# Shaping a nanobody against a betaproteobacterial oxidoreductase

The target is an oxidoreductase from Betaproteobacteria, possibly one domain of it: MPELTPDNLIRYGRLQADASRRYEPAETDDPASGPPDEPDWVVSLSIWLKARDTLRTRRHPVAILLEPDAEPSDLLENGSRTIDATGIAFIAVNFPTYTDGRGYSIAQILRTHYGWRGELRAVGDVLIDTIHYQARCGFDSFAVKPGHDPVKALHALKTFSHHYQQGYMKPVEPELAGA

The starting nanobody: EVQLVESGGGLVQPGGSLRLSCAASGRTFDIILMAWYRQAPGKGRELVAGILGESSTKYADSVKGRFTISRDNAKNTLYLQMNSLRPEDTAVYYCAAAFELSASSNLFPEEAFDYWGQGTLVTVSS

All structures and binding outcomes here are computed estimates, with no experimental test behind them.

## CDR3 along the target's loop and helices

In CDR3, binder L107 (numbered sequentially along the chain) rests against target T99, and their backbones share a hydrogen bond. Is the L107N variant worse at binding than the starting nanobody, our initial working design?

Prediction: Yes, worse, so leucine stays. The variant has no reliable modelled placement, leaving its contacts unknown. Asparagine is close to leucine in size but polar, and it probably makes a poorer partner for the methyl group of T99.

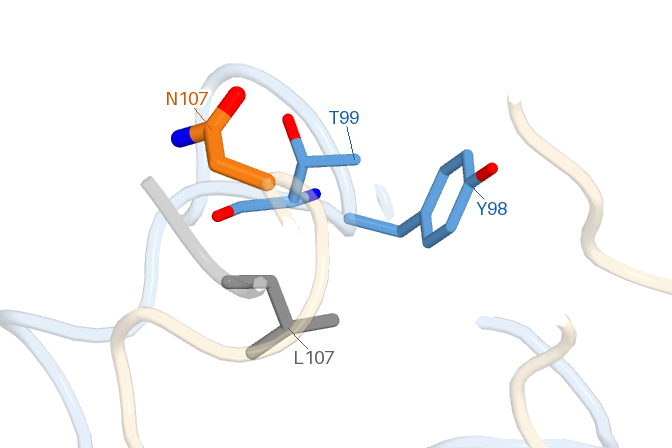
L107N overlaid on the earlier pose, with the old side chain gray, the new one orange, and target Y98 and T99 blue. Throughout, dashed lines are the polar contacts of just the one model drawn; only those that persist from model to model count as bonds in the text.

Binder L101 lies against target Y104 and Y133, with a backbone hydrogen bond to the latter. What is the expected binding outcome of L101G?

Prediction: Probably diminished binding, and the mutation is dropped. No dependable arrangement of the complex emerges. Glycine removes the hydrophobic side chain that meets both tyrosines and may also loosen the loop, either of which could explain the decline.

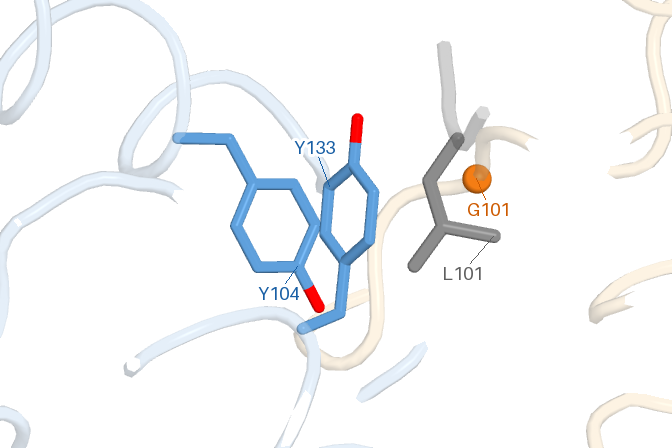
L101G overlaid on the earlier pose, beside target Y104 and Y133.

Binder A103 sits against S105 in a target helix. Does A103G make this binder stickier to the target?

Prediction: Yes, stickier, and A103G enters the working design. The glycine only grazes target G101, R102 and S105, so direct contacts hardly explain the gain. Losing the methyl group may let the loop settle more comfortably along the helix, or allow backbone angles that alanine resists.

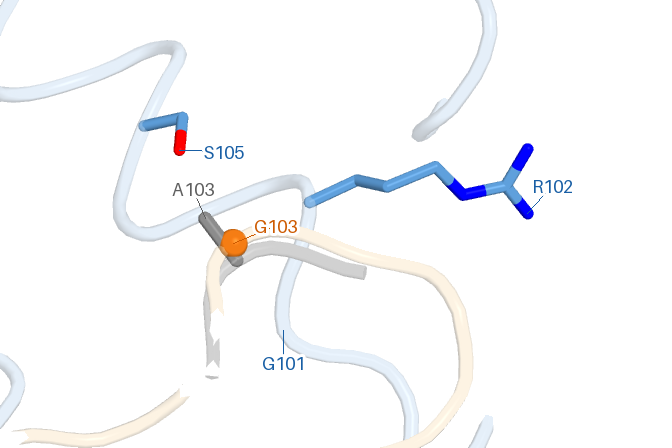
A103G with target G101, R102 and S105.

The binder's own S105 leans on target R102. What verdict would you give S105A for binding the target?

Prediction: Neutral; modelled binding is about flat, and the working design keeps serine. Alanine meets R102 too, which suggests that a small side chain is enough here and that the serine hydroxyl contributes little.

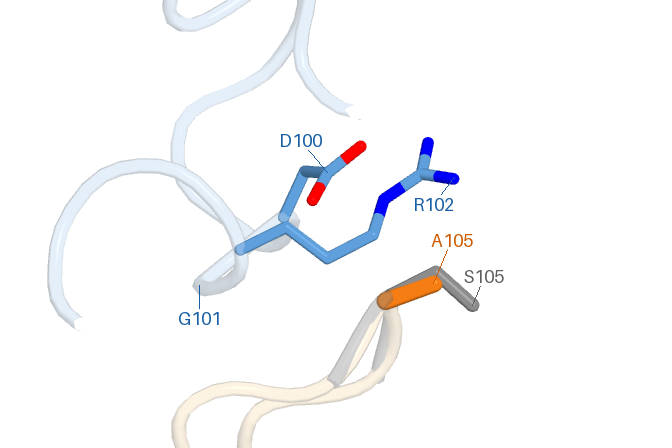
Binder S105A with target D100, G101 and R102.

## CDR2 and CDR3 around the target's tyrosines

In CDR2, binder L52 nestles against target Y98. Is the L52N variant better or worse at binding than the working design?

Prediction: Far worse, so L52 is retained. The variant cannot be placed on the target with confidence. Leucine offers a nonpolar surface to the tyrosine ring, whereas an amide is costly to bury without hydrogen-bond partners, a plausible source of the loss.

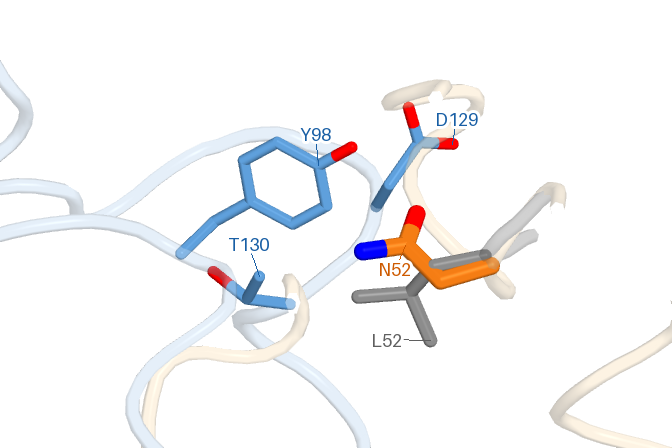
L52N overlaid on the earlier pose, near target Y98, D129 and T130.

Back in CDR3, binder L101 still touches target Y104 and Y133, and L101F offers them an aromatic ring. What is the expected binding outcome?

Prediction: Probably greatly diminished binding, and leucine remains. The modelled complex is too uncertain to show what the ring touches, but phenylalanine may be too bulky or rigid for the space. With glycine also losing ground, this site appears to favor a medium-sized aliphatic side chain.

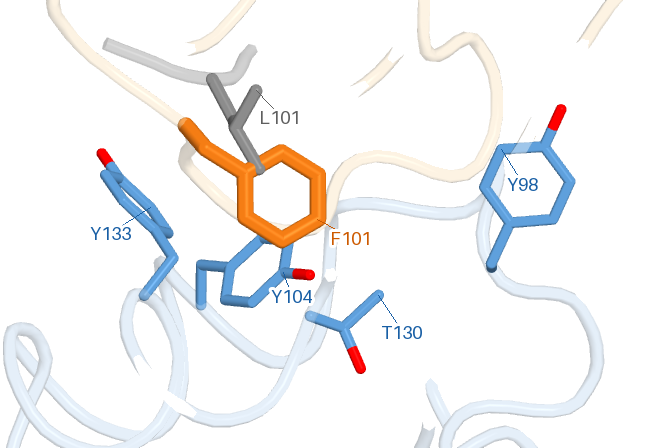
L101F overlaid on the earlier pose, among target Y98, Y104, T130 and Y133.

L107F makes the same exchange where binder L107 contacts target T99 and bonds to its backbone. Does it make the binder stickier?

Prediction: No, less sticky, and the working design is unchanged. No trustworthy contacts can be read from this variant. A broad ring might crowd the target loop and hold the two backbones too far apart to bond.

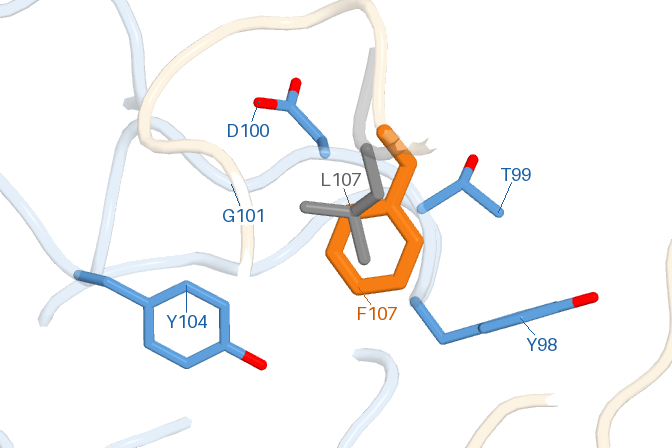
L107F with target Y98, T99, D100, G101 and Y104.

At that same contact with target T99, binder L107I keeps the side chain's size and moves its branch closer to the backbone. What verdict would you give it?

Prediction: Favorable; computed binding goes up, and L107I joins A103G in the working design. Isoleucine preserves both the packing and the backbone hydrogen bond with T99, while binder F29 picks up a contact with target Y164. The local contacts do not explain the gain, though isoleucine's branching may steady an extended backbone. Alongside asparagine and phenylalanine, it suggests that shape matters here as well as hydrophobicity.

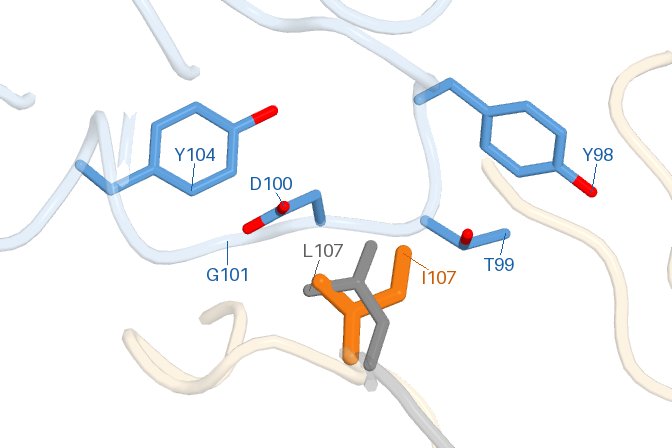
L107I beside target Y98, T99, D100, G101 and Y104.

Binder S105 lies against target R102, and S105P closes its side chain into a ring with the backbone. Is this variant better or worse at binding than the working design?

Prediction: Much worse, so serine stays. The variant finds no convincing position on the target. Since alanine is tolerated, the missing hydroxyl is an unlikely cause. Proline restricts the backbone and removes its amide hydrogen, which could distort this stretch of CDR3.

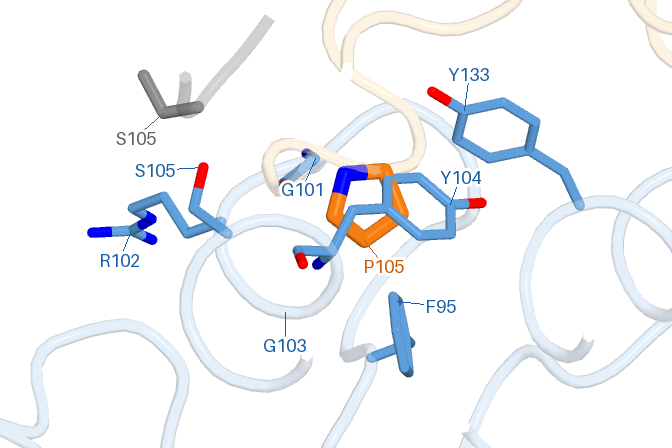
Binder S105P overlaid on the earlier pose, near target residues including G101, R102, Y104 and S105.

In CDR2, binder S56 touches target Y98 and D129, hydrogen bonding to D129 through both backbone and side chain. What is the expected binding outcome of S56V?

Prediction: Probably diminished binding, and the mutation is set aside. Valine touches Y98 and D129 and reaches target L127, while binder L52 gains contact with target T130. Both hydrogen bonds from position 56 to D129 disappear, however. The added packing apparently cannot repay the loss of polar partners for a charged carboxylate.

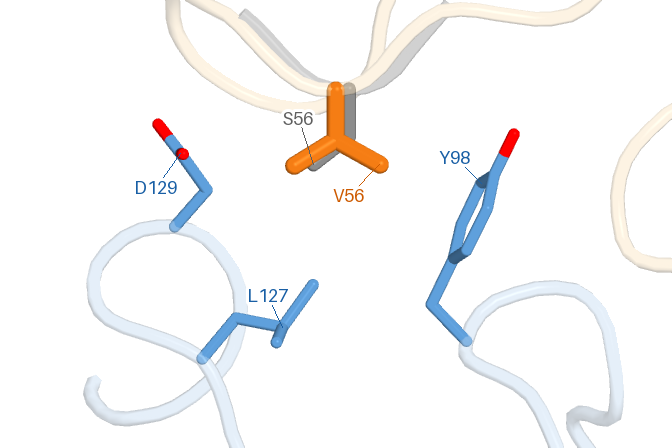
S56V with target Y98, L127 and D129.

Binder F108, in CDR3, only brushes target Y98 and T99. Does adding a hydroxyl through F108Y make the binder stickier?

Prediction: Yes, stickier, and F108Y is carried forward with A103G/L107I. The tyrosine settles against both residues and hydrogen bonds to Y98. Binder S56 and K58 gain backbone hydrogen bonds to Y98, and binder I107 now touches it too, although binder F29 loses its contact with target Y164. The hydroxyl plausibly anchors the ring and helps CDR2 and CDR3 close around the same target tyrosine.

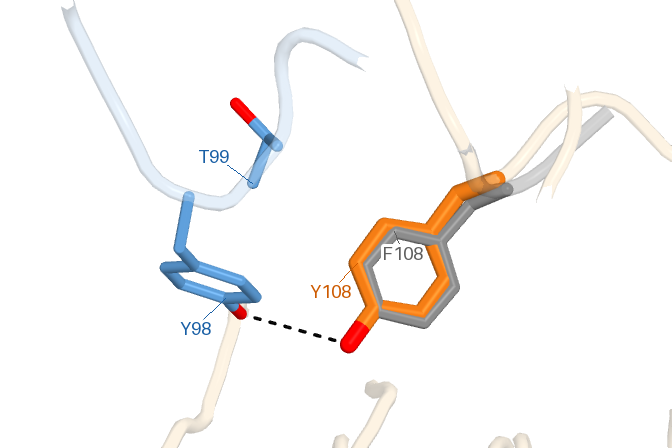
F108Y with target Y98 and T99.

## CDR1 near target H163 and Y164

Binder D30 has no lasting contact with the target. What verdict would you give D30E, which lengthens the side chain and keeps its charge?

Prediction: Neutral; expected binding is essentially flat, and D30 stays. Glutamate just reaches target Y164, apparently too lightly to matter.

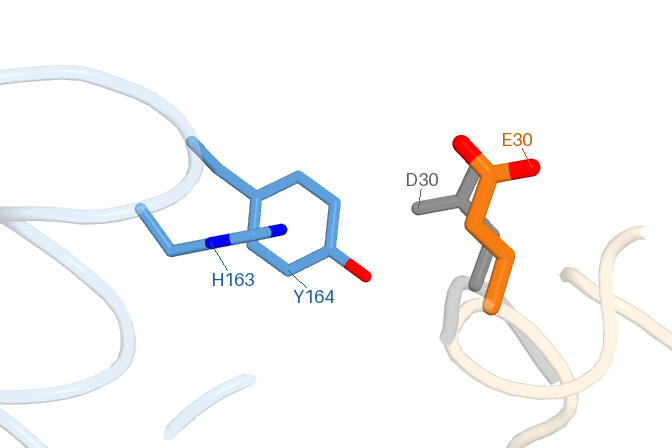
D30E with target H163 and Y164.

Next door, binder F29 makes only glancing contact with target H163. Is the F29S variant worse at binding than the working design?

Prediction: Yes, far worse, and phenylalanine is kept. Serine makes no consistent target contact, and the nanobody adopts a different pose. Losing such a faint touch does not explain so large an effect. The ring may instead support the fold of CDR1 and thereby position the neighboring loops.

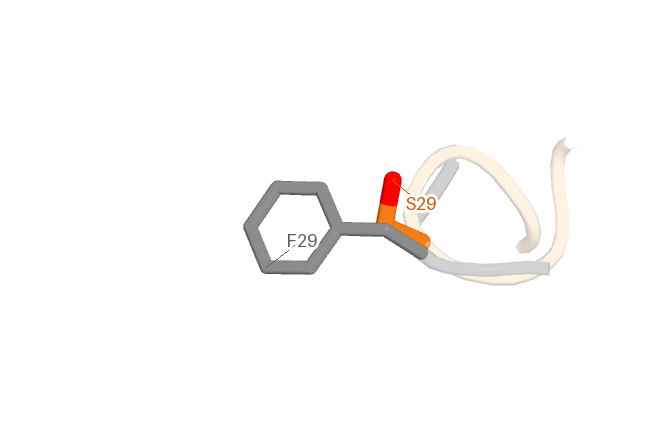
F29S with the old binder overlaid on the new pose and no target residue close enough to draw.

## Serines facing target D129 and R102

Binder S56 now touches target Y98 and D129, with backbone hydrogen bonds to both and a side-chain bond to D129. What is the expected binding outcome of S56F?

Prediction: Probably sharply diminished binding, so serine remains. Phenylalanine spreads across target Y98, L127, D129 and H148 and keeps the backbone bond to Y98, while binder L52 gains contact with target T130. Yet both bonds to D129 vanish, and Y98 loses its hydrogen bonds with binder K58 and Y108 and its contact with binder I107. As with valine, extra packing seems a poor trade for the D129 bonds, and the wider disruption may explain the steeper fall.

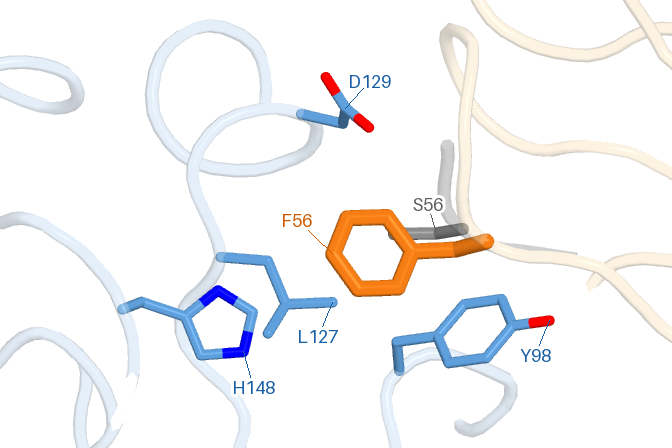
S56F with target Y98, L127, D129 and H148.

Binder S105 still rests on target R102. Does S105P make the binder stickier now that F108Y is present?

Prediction: No, far less sticky, and the mutation is again left out. The complex once more lacks a reliable arrangement. The added contacts around target Y98 apparently cannot compensate for proline's constraint on the loop.

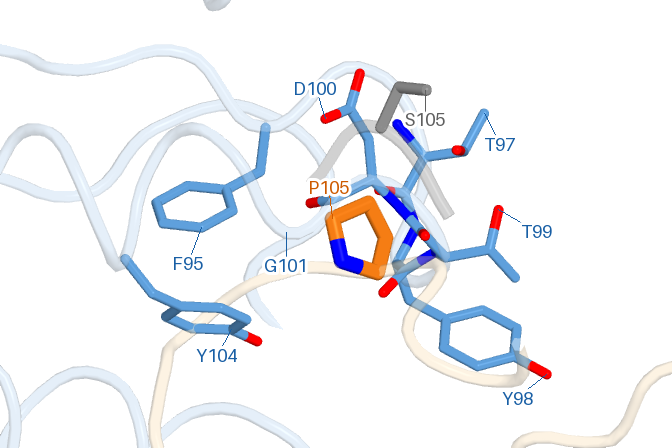
Binder S105P overlaid on the earlier pose, near target residues including Y98, T99, G101 and Y104.

## The interface as a whole

The best design overall carries A103G/L107I/F108Y. Its interface is modelled with confidence, and it is predicted to bind far better than the starting nanobody.

Its sequence: EVQLVESGGGLVQPGGSLRLSCAASGRTFDIILMAWYRQAPGKGRELVAGILGESSTKYADSVKGRFTISRDNAKNTLYLQMNSLRPEDTAVYYCAAAFELSGSSNIYPEEAFDYWGQGTLVTVSS

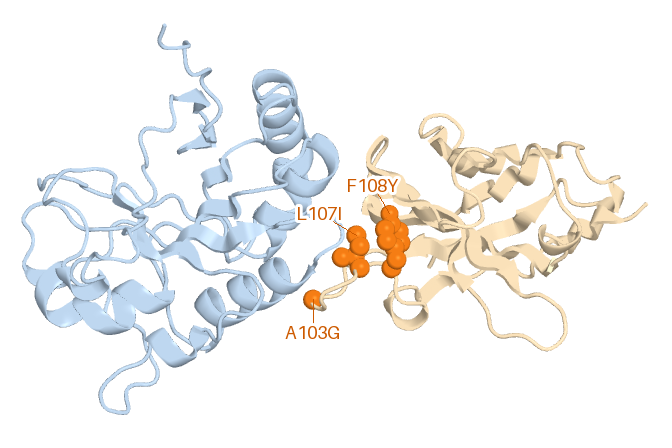
The whole final complex, with the target pale blue, the binder pale orange and the side chains that differ from the start as orange spheres.

The predictions favor a binder that surrounds target Y98 and T99. That calls for leucine at binder position 52, isoleucine at 107 with its backbone bonded to T99, and tyrosine at 108 to combine packing with a hydrogen bond. Binder residues 56 to 58 add backbone hydrogen bonds to Y98, while residues 54 to 56 bond to target D129, best served among the variants tried by a small, polar serine at 56.

Along the target's helices, the models favor leucine at binder position 101 against target Y104 and Y133, glycine at binder 103, and serine or alanine at binder 105. Between these small residues, binder S104 pairs its backbone with target G101 and R102. In CDR1, they favor keeping F29 despite its scant contact, and accept either acidic residue at 30.

Predicted binding suffers with asparagine at binder 52 or 107, phenylalanine at 101 or 107, glycine at 101, proline at 105 and serine at 29. It also suffers with hydrophobic replacements at 56, which touch more of the target but give up the hydrogen bonds to D129.